# A minibinder against a DUF6922 domain protein

The target is a DUF6922 domain-containing protein from Chloroflexota, possibly a single domain of it.

Target sequence: MSKLTNREREATTAAGIPRRLAACFQEYDLEQLDPEEHSDLILERTLAYGDRRALRWLWQRYRRDRVRAWVKRDGLRRLPWRRYTLWCVLLDLPRASHPRDEEQRIWPH

Starting design, an 82-residue minibinder: MSKEEVVEEALDIVLEIQDAERYSDEEVRELMESLIEVLKEKAEKSDWKELEEILNSSEYFSEEDIDEFLDKAYLVIAKIAQ

Backbone model:
């Protein structure tokens, strides 16, 4: 039976969520989040604010197709614009025009 | 670097540039330069040259300039990741 180091035991919650994500969930007790029950919340906050390591965990936990479906359904409404456009490109999704592009088009100079 | 390593490093830098308001104009320029250098490992010349043109078109970057740079960078990254 292998022994876990203190760092390894502190690395994730009991449900397997990396503790590095705590900054994305400051209003929540990370220990109470369950990846199955709270998947929409976890997807939203991690895609919106997660760093590279948080995002790597997200892709491994939910797989590309689940993440793509969430972004298609809720990404425009829930994500910061720069994050939404990044994910649309990487997930091969069509996306809305940038608001500044629409403003530029009403100035036909 | 492998294409996977280029994509991961490029994403690291992209996420920093998305938060450009946390940085000085000089720091944003340095991040953009670093991203282009990472992308040169695997990107076609025409692709990273477009990014350089944005970088060299202004002394200071508006939010529109940053978004234009990011939009093009995302496409380059996606092309490498294929």

The binder presents helices 1 and 4 to an arginine-rich surface. On helix 1, E8 and D12 pair with target R52, L11 and L15 make nonpolar contacts, and Q18 hydrogen-bonds to target R82 and R83. On helix 4, E63, D67 and D71 form salt bridges, while Y74 and L75 cover the target patch formed by T85, L86 and V89.

None of these binders has been made or tested, and every structure and binding effect is computed.

## Polar contacts along helix 1

Let's talk about E8K with S58V. The pair is predicted to hurt binding badly. Binder E8 forms salt bridges with target R52 and R56, while S58 sits in a loop with no steady target contact. The variant has no reliable docked structure, so the charge reversal and the loop substitution cannot be judged separately.

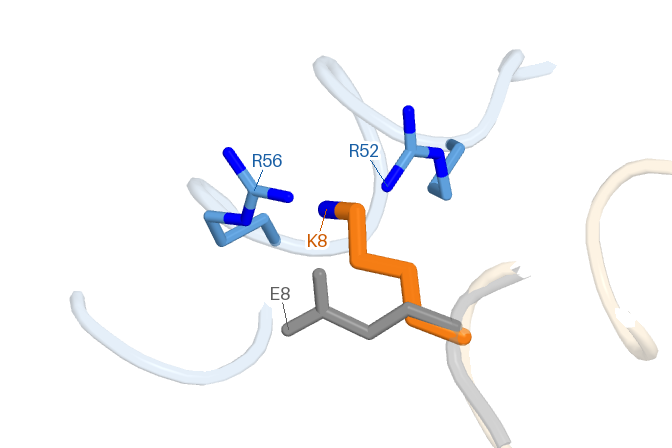
E8K overlaid on the earlier pose near target R52 and R56, with the old side chain gray, the new one orange and target residues blue. Each close-up shows one of several predicted models, with close polar atoms joined by dashes; some don't hold up in repeat predictions, and the text doesn't count them.

Modeling suggests that, with Q18L and A78L, the binder loses affinity. Binder Q18 hydrogen-bonds to the backbone of target R82 and to R83, whereas L18 only rests against these arginines. On helix 4, L78 gains contact with target V89, but Y74 loses its bond to the R82 backbone. The added nonpolar surface may be poor compensation for the lost hydrogen bonds.

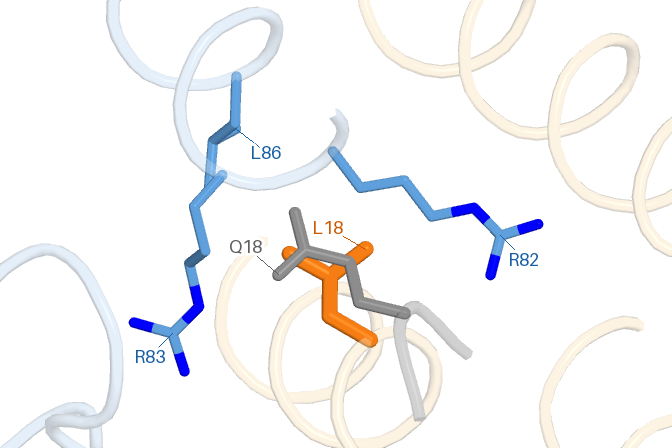
Q18L beside target R82, R83 and L86.

Entry for Q18R with Y74K: relative to the working design, predicted binding deteriorates sharply. Both original residues hydrogen-bond to target R82, and the Y74 ring also covers target T85, L86 and V89. No dependable pose emerges. Removing the ring and bringing positive charges toward arginines are both plausible causes.

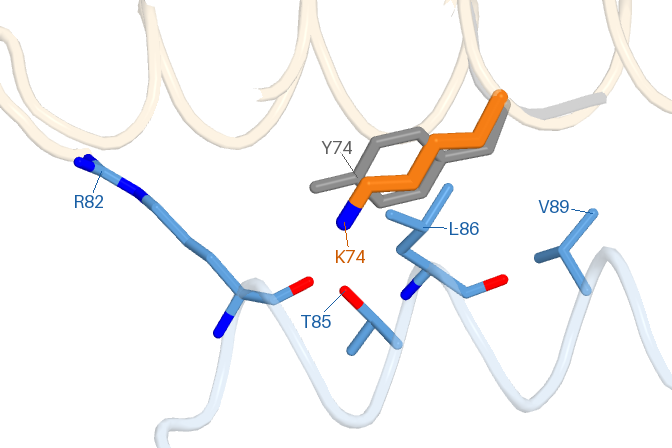
Y74K overlaid on the earlier pose near target R82, T85, L86 and V89.

The D12K, L75K form of the binder is expected to grip the target far less tightly. Binder D12 forms a salt bridge with target R52, and L75 lies against target V89. The variant's placement is uncertain, but lysine at 12 would replace an attraction to R52 with a likely repulsion.

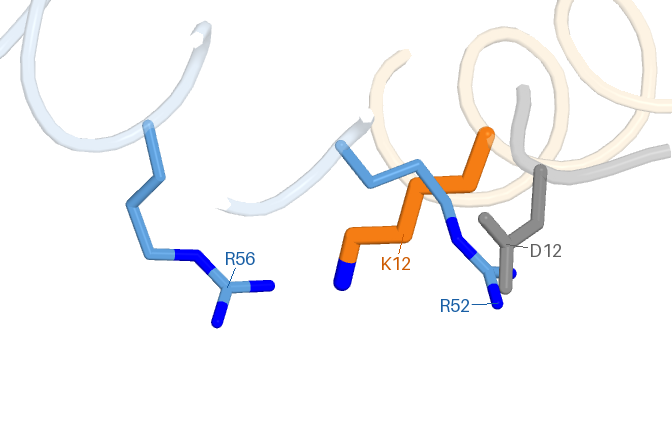
D12K near target R52 and R56.

## Helix 4 and target R82, V89 and R95

According to the prediction, D67E with D71Y makes the binder no better or worse at holding the target. Binder E67 keeps the salt bridge to target R100 and touches W81, but loses the bridge to R82. Binder E63 also loses its R82 bridge, while E21 gains one. Y71 trades a salt bridge with target R95 for packing against V89 and R95. Gains and losses may be cancelling.

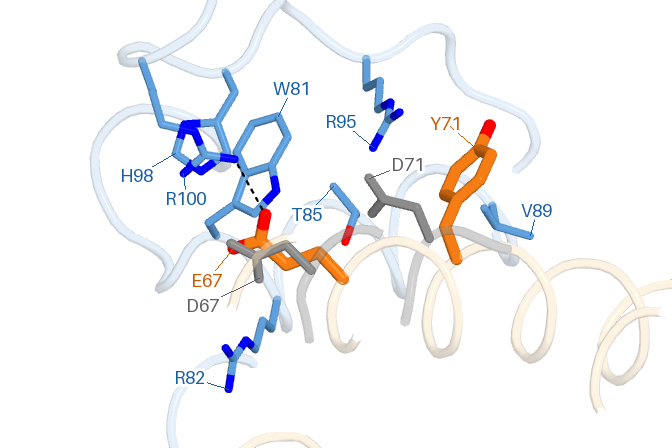
D67E and D71Y among target W81, R82, T85, V89, R95, H98 and R100.

Let's turn to S2N with D71Y, which is predicted to help binding. Binder position 2 is in a loop and makes no steady target contact as either residue. Y71 again lies against target V89 and R95, this time with D67 retained. An aromatic ring can cover both a valine and the long stem of an arginine, making it the likelier contributor. Both substitutions enter the working design.

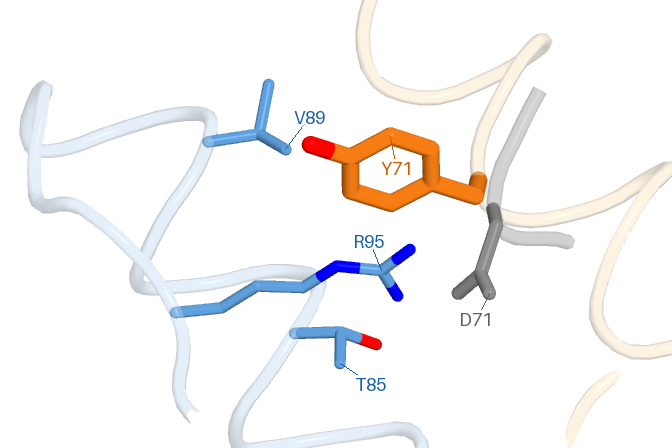
D71Y beside target T85, V89 and R95.

Modeling suggests that, with E63D and L75I, the binder retains its affinity. The shorter D63 gives up the salt bridge and only grazes target R82, and I75 has little contact with target V89. Neither original contact seems essential here. The working design keeps E63 and L75.

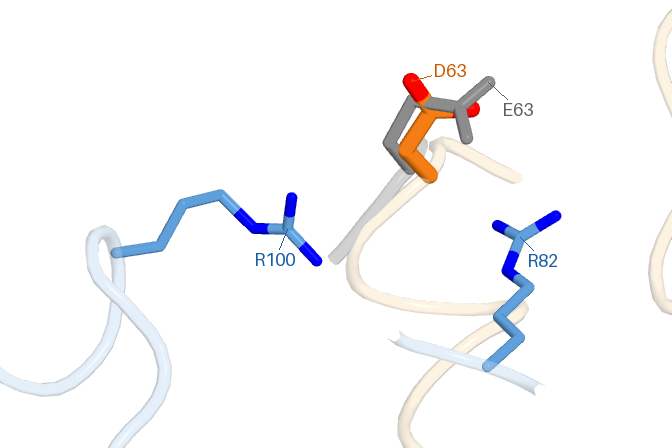
E63D near target R82 and R100.

Entry for E63D with Y71D: predicted binding deteriorates. Binder D63 again hardly reaches target R82, while D71 restores the R95 salt bridge and gives up the packing on V89 and R95. Since E63D is tolerated in the preceding variant, the comparison suggests that the ring at 71 is worth more than the charge pair.

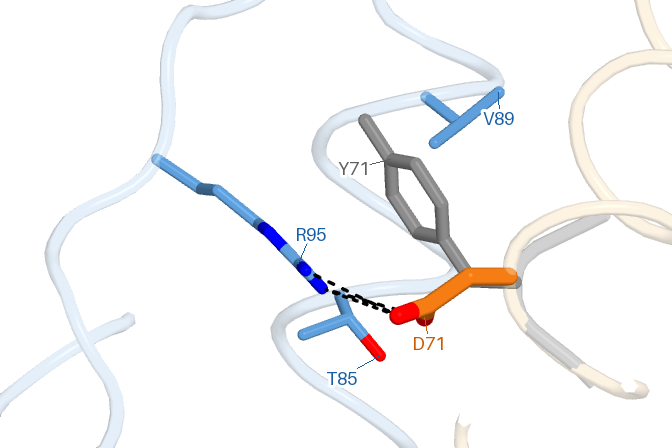
Y71D beside target T85, V89 and R95.

## The pocket by target L55 and the edge by V89

The E8K, L15F form is expected to grip the target more tightly. Binder L15 touches target D51 and R83, and F15 extends that reach to R52, L55 and L86, apparently filling a pocket. K8 loses the salt bridges and puts like charges close together, but lies along target R52 and makes a backbone hydrogen bond with it. Elsewhere, binder E63 gains a backbone hydrogen bond with target R82, and D67 loses its bridge to R100.

The ring is an appealing explanation, though neither substitution is tested alone. The result also shows that K8, present in the earlier S58V variant, can be accommodated. K8 and F15 both carry forward.

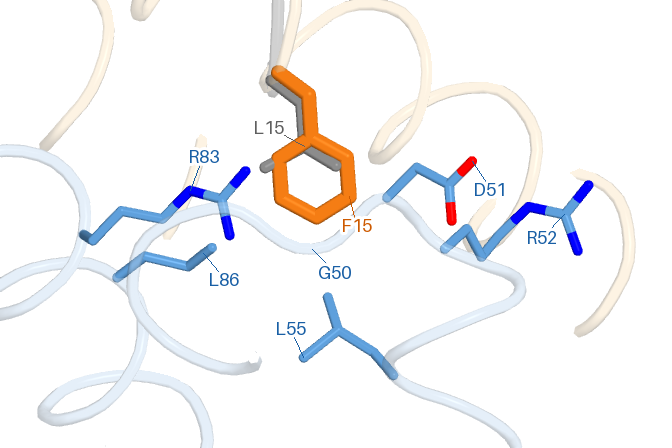
L15F among target G50, D51, R52, L55, R83 and L86.

According to the prediction, E53R with L75K leaves the binder about as good at holding the target. Binder position 53, on helix 3, has no steady target contact before or after. K75 still lies against target V89, presumably through its hydrocarbon stem. This tolerance points toward D12K in the earlier loss, although the background has since changed. Neither substitution is kept.

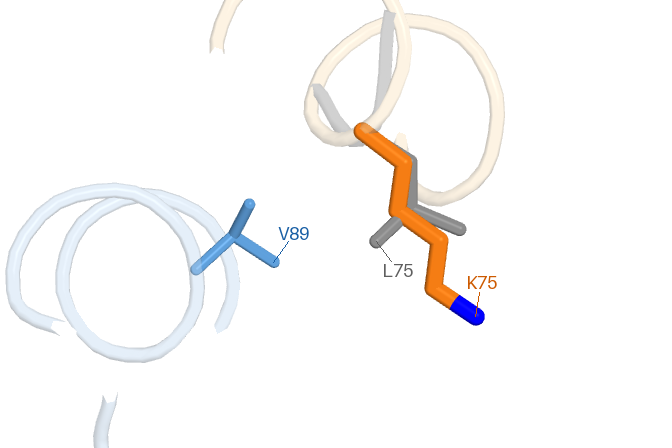
L75K beside target V89.

Let's consider F15W with I66V, a pair predicted to hurt binding severely. Binder W15 keeps target L55, R83 and L86 and reaches W87, but loses D51 and R52. V66 touches target R82, as I66 does. The K8 backbone hydrogen bond with R52 and the E63 salt bridge with R82 both disappear. The larger ring may shift how helix 1 sits.

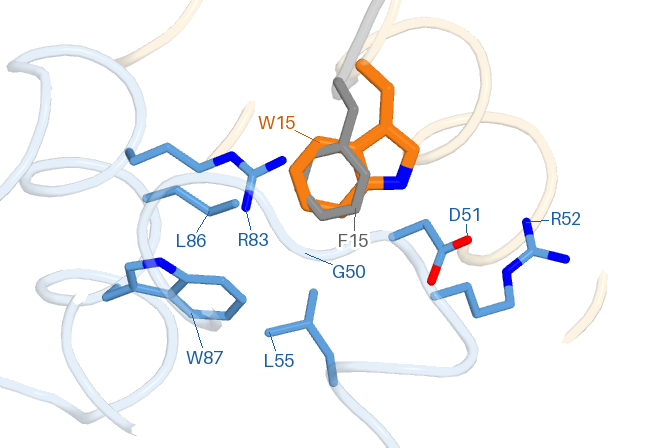
F15W among target G50, D51, R52, L55, R83, L86 and W87.

## Around target R82 and R83

Modeling suggests that, with A20L and D67Y, the binder loses much of its affinity. Binder A20, in a loop, just brushes target R82, and D67 forms a salt bridge with it. The variant cannot be placed with confidence. Two bulkier residues may crowd the arginine while also depriving it of an acidic partner.

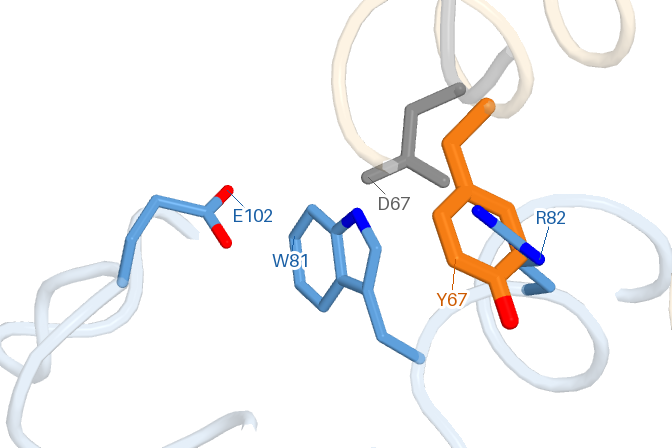
D67Y overlaid on the earlier pose near target W81, R82 and E102.

Entry for I17D with Q18D: predicted binding deteriorates steeply. Binder D17 makes more contact with target R82 than I17 does, and D18 forms a salt bridge with R83. However, the Q18 hydrogen bonds with R82 are gone, as are the backbone bonds of binder K8 and E63 and the F15 contact with target D51. Complementary charge apparently cannot replace glutamine's longer reach and its ability to both donate and accept hydrogen bonds.

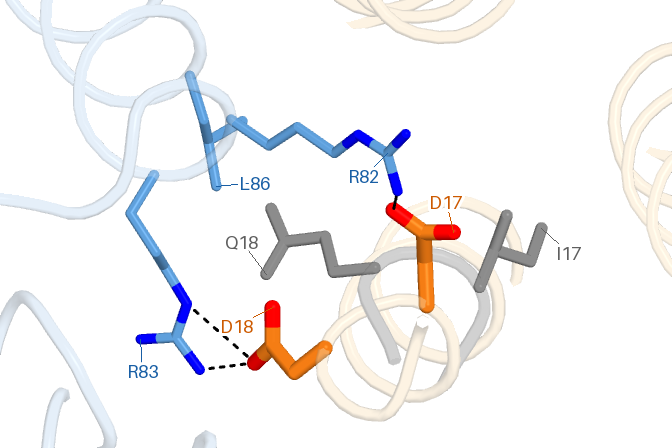
Q18D and I17D beside target R82, R83 and L86.

## The aromatic contacts and their polar neighbors

The F15M, Y71S form is expected to grip the target much less tightly. In the working design, F15 occupies the pocket by target L55, and Y71 covers target T85, V89 and R95. Flexible methionine and small serine remove both rings at once. With no trustworthy pose, the loss cannot be divided between them.

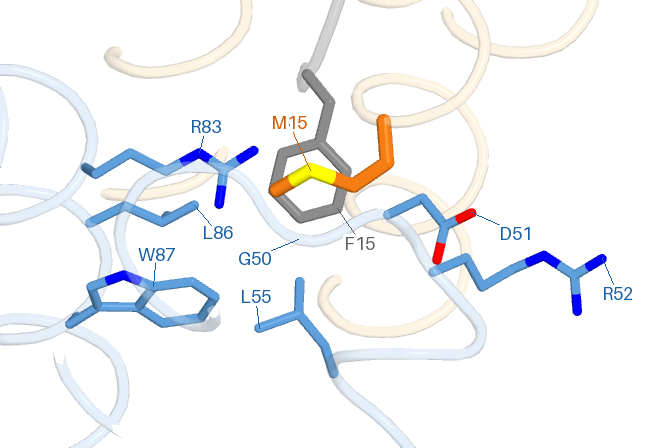
F15M among target G50, D51, R52, L55, R83, L86 and W87.

According to the prediction, A20S with I66D makes the binder worse at holding the target. Binder S20 turns a glancing contact with target R82 into a hydrogen bond, and D66 replaces packing on R82 with a salt bridge. Meanwhile, binder K8, Q18 and E63 each lose a backbone hydrogen bond with the target. The new partners for R82 seem to come at the expense of the existing arrangement.

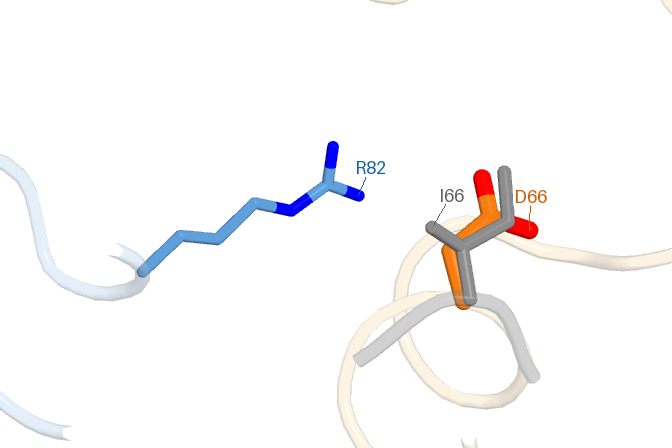
I66D beside target R82.

Let's look at F15Y with Y74T, which is predicted to hurt binding. Binder Y15 retains target L55, R83 and L86 but loses D51 and R52, and K8 loses its backbone bond with R52. T74 still touches target L86 and V89 but gives up T85 and the hydrogen bond to the R82 backbone. A poorly accommodated hydroxyl at 15 or the shorter side chain at 74 could be responsible.

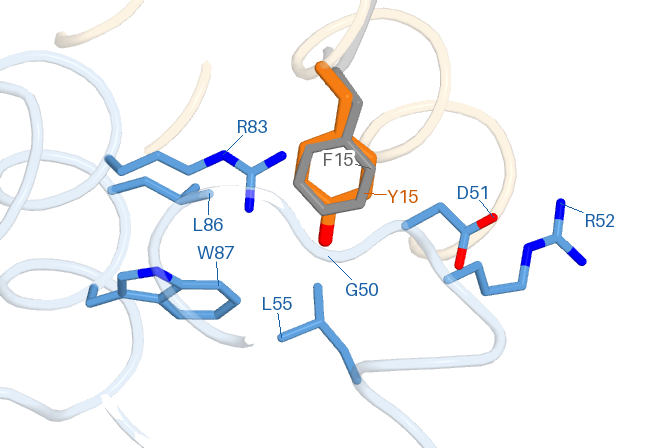
F15Y among target G50, D51, R52, L55, R83, L86 and W87.

Modeling suggests that, with F15W and E63V, the binder loses a great deal of affinity. Valine cannot form the salt bridge that binder E63 makes with target R82, and tryptophan again enlarges the residue at the L55 pocket. No reliable pose results. Both W15 variants fare badly with different partners, which casts suspicion on the tryptophan.

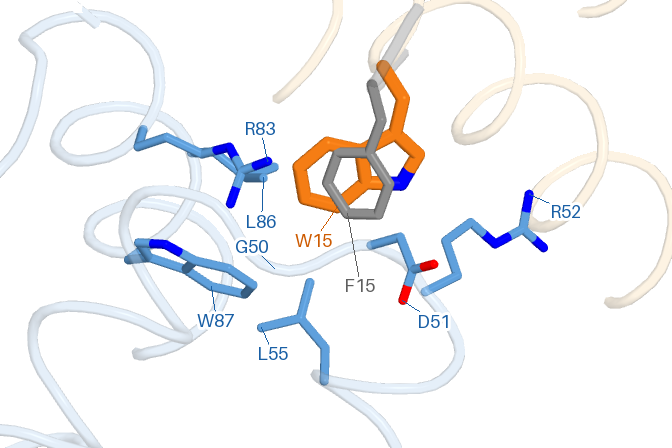
F15W near target G50, D51, R52, L55, R83, L86 and W87.

## The complex

The best design carries S2N, E8K, L15F and D71Y. It is predicted to bind far better than the starting design, with a confidently modeled interface.

Final sequence: MNKEEVVKEALDIVFEIQDAERYSDEEVRELMESLIEVLKEKAEKSDWKELEEILNSSEYFSEEDIDEFLYKAYLVIAKIAQ

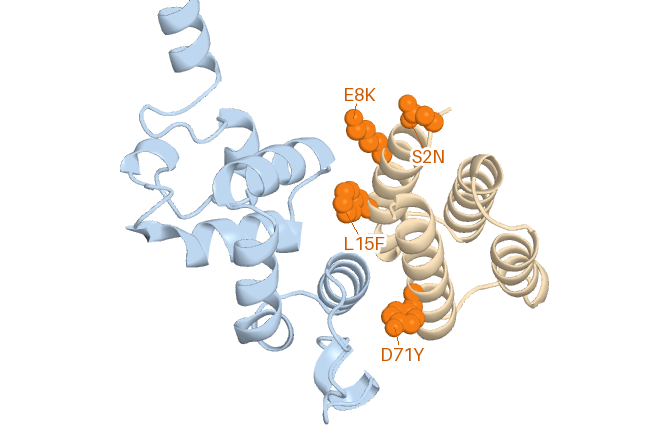
The whole final complex, with the target pale blue, the binder pale orange and side chains that differ from the start as orange spheres.

## What this target wants

The predictions favor aromatic packing combined with well-placed polar contacts, although the paired substitutions make each assignment an inference. Binder position 15 suits phenylalanine, set among target D51, R52, L55, R83 and L86. Positions 71 and 74 suit tyrosines covering target T85 and V89, with Y71 reaching R95 and Y74 bonding to the R82 backbone.

Around these rings, the predictions favor glutamine at 18 for its hydrogen bonds with target R82 and R83, aspartate at 12 for R52 and aspartate at 67 for R82. Binder I66 and L70 give R82 nonpolar support. There is more latitude at 63, which tolerates aspartate as well as glutamate, and at 75, which tolerates isoleucine or lysine. Lysine at 8 is accommodated alongside F15.

The modeled results argue against tryptophan, tyrosine or methionine at 15, against replacing Q18 or either interface tyrosine, and against reversing the charge at 12. They also discourage added bulk or extra acids around target R82. Despite this target's many arginines, a new salt bridge is not predicted to help when it displaces good packing or backbone hydrogen bonds.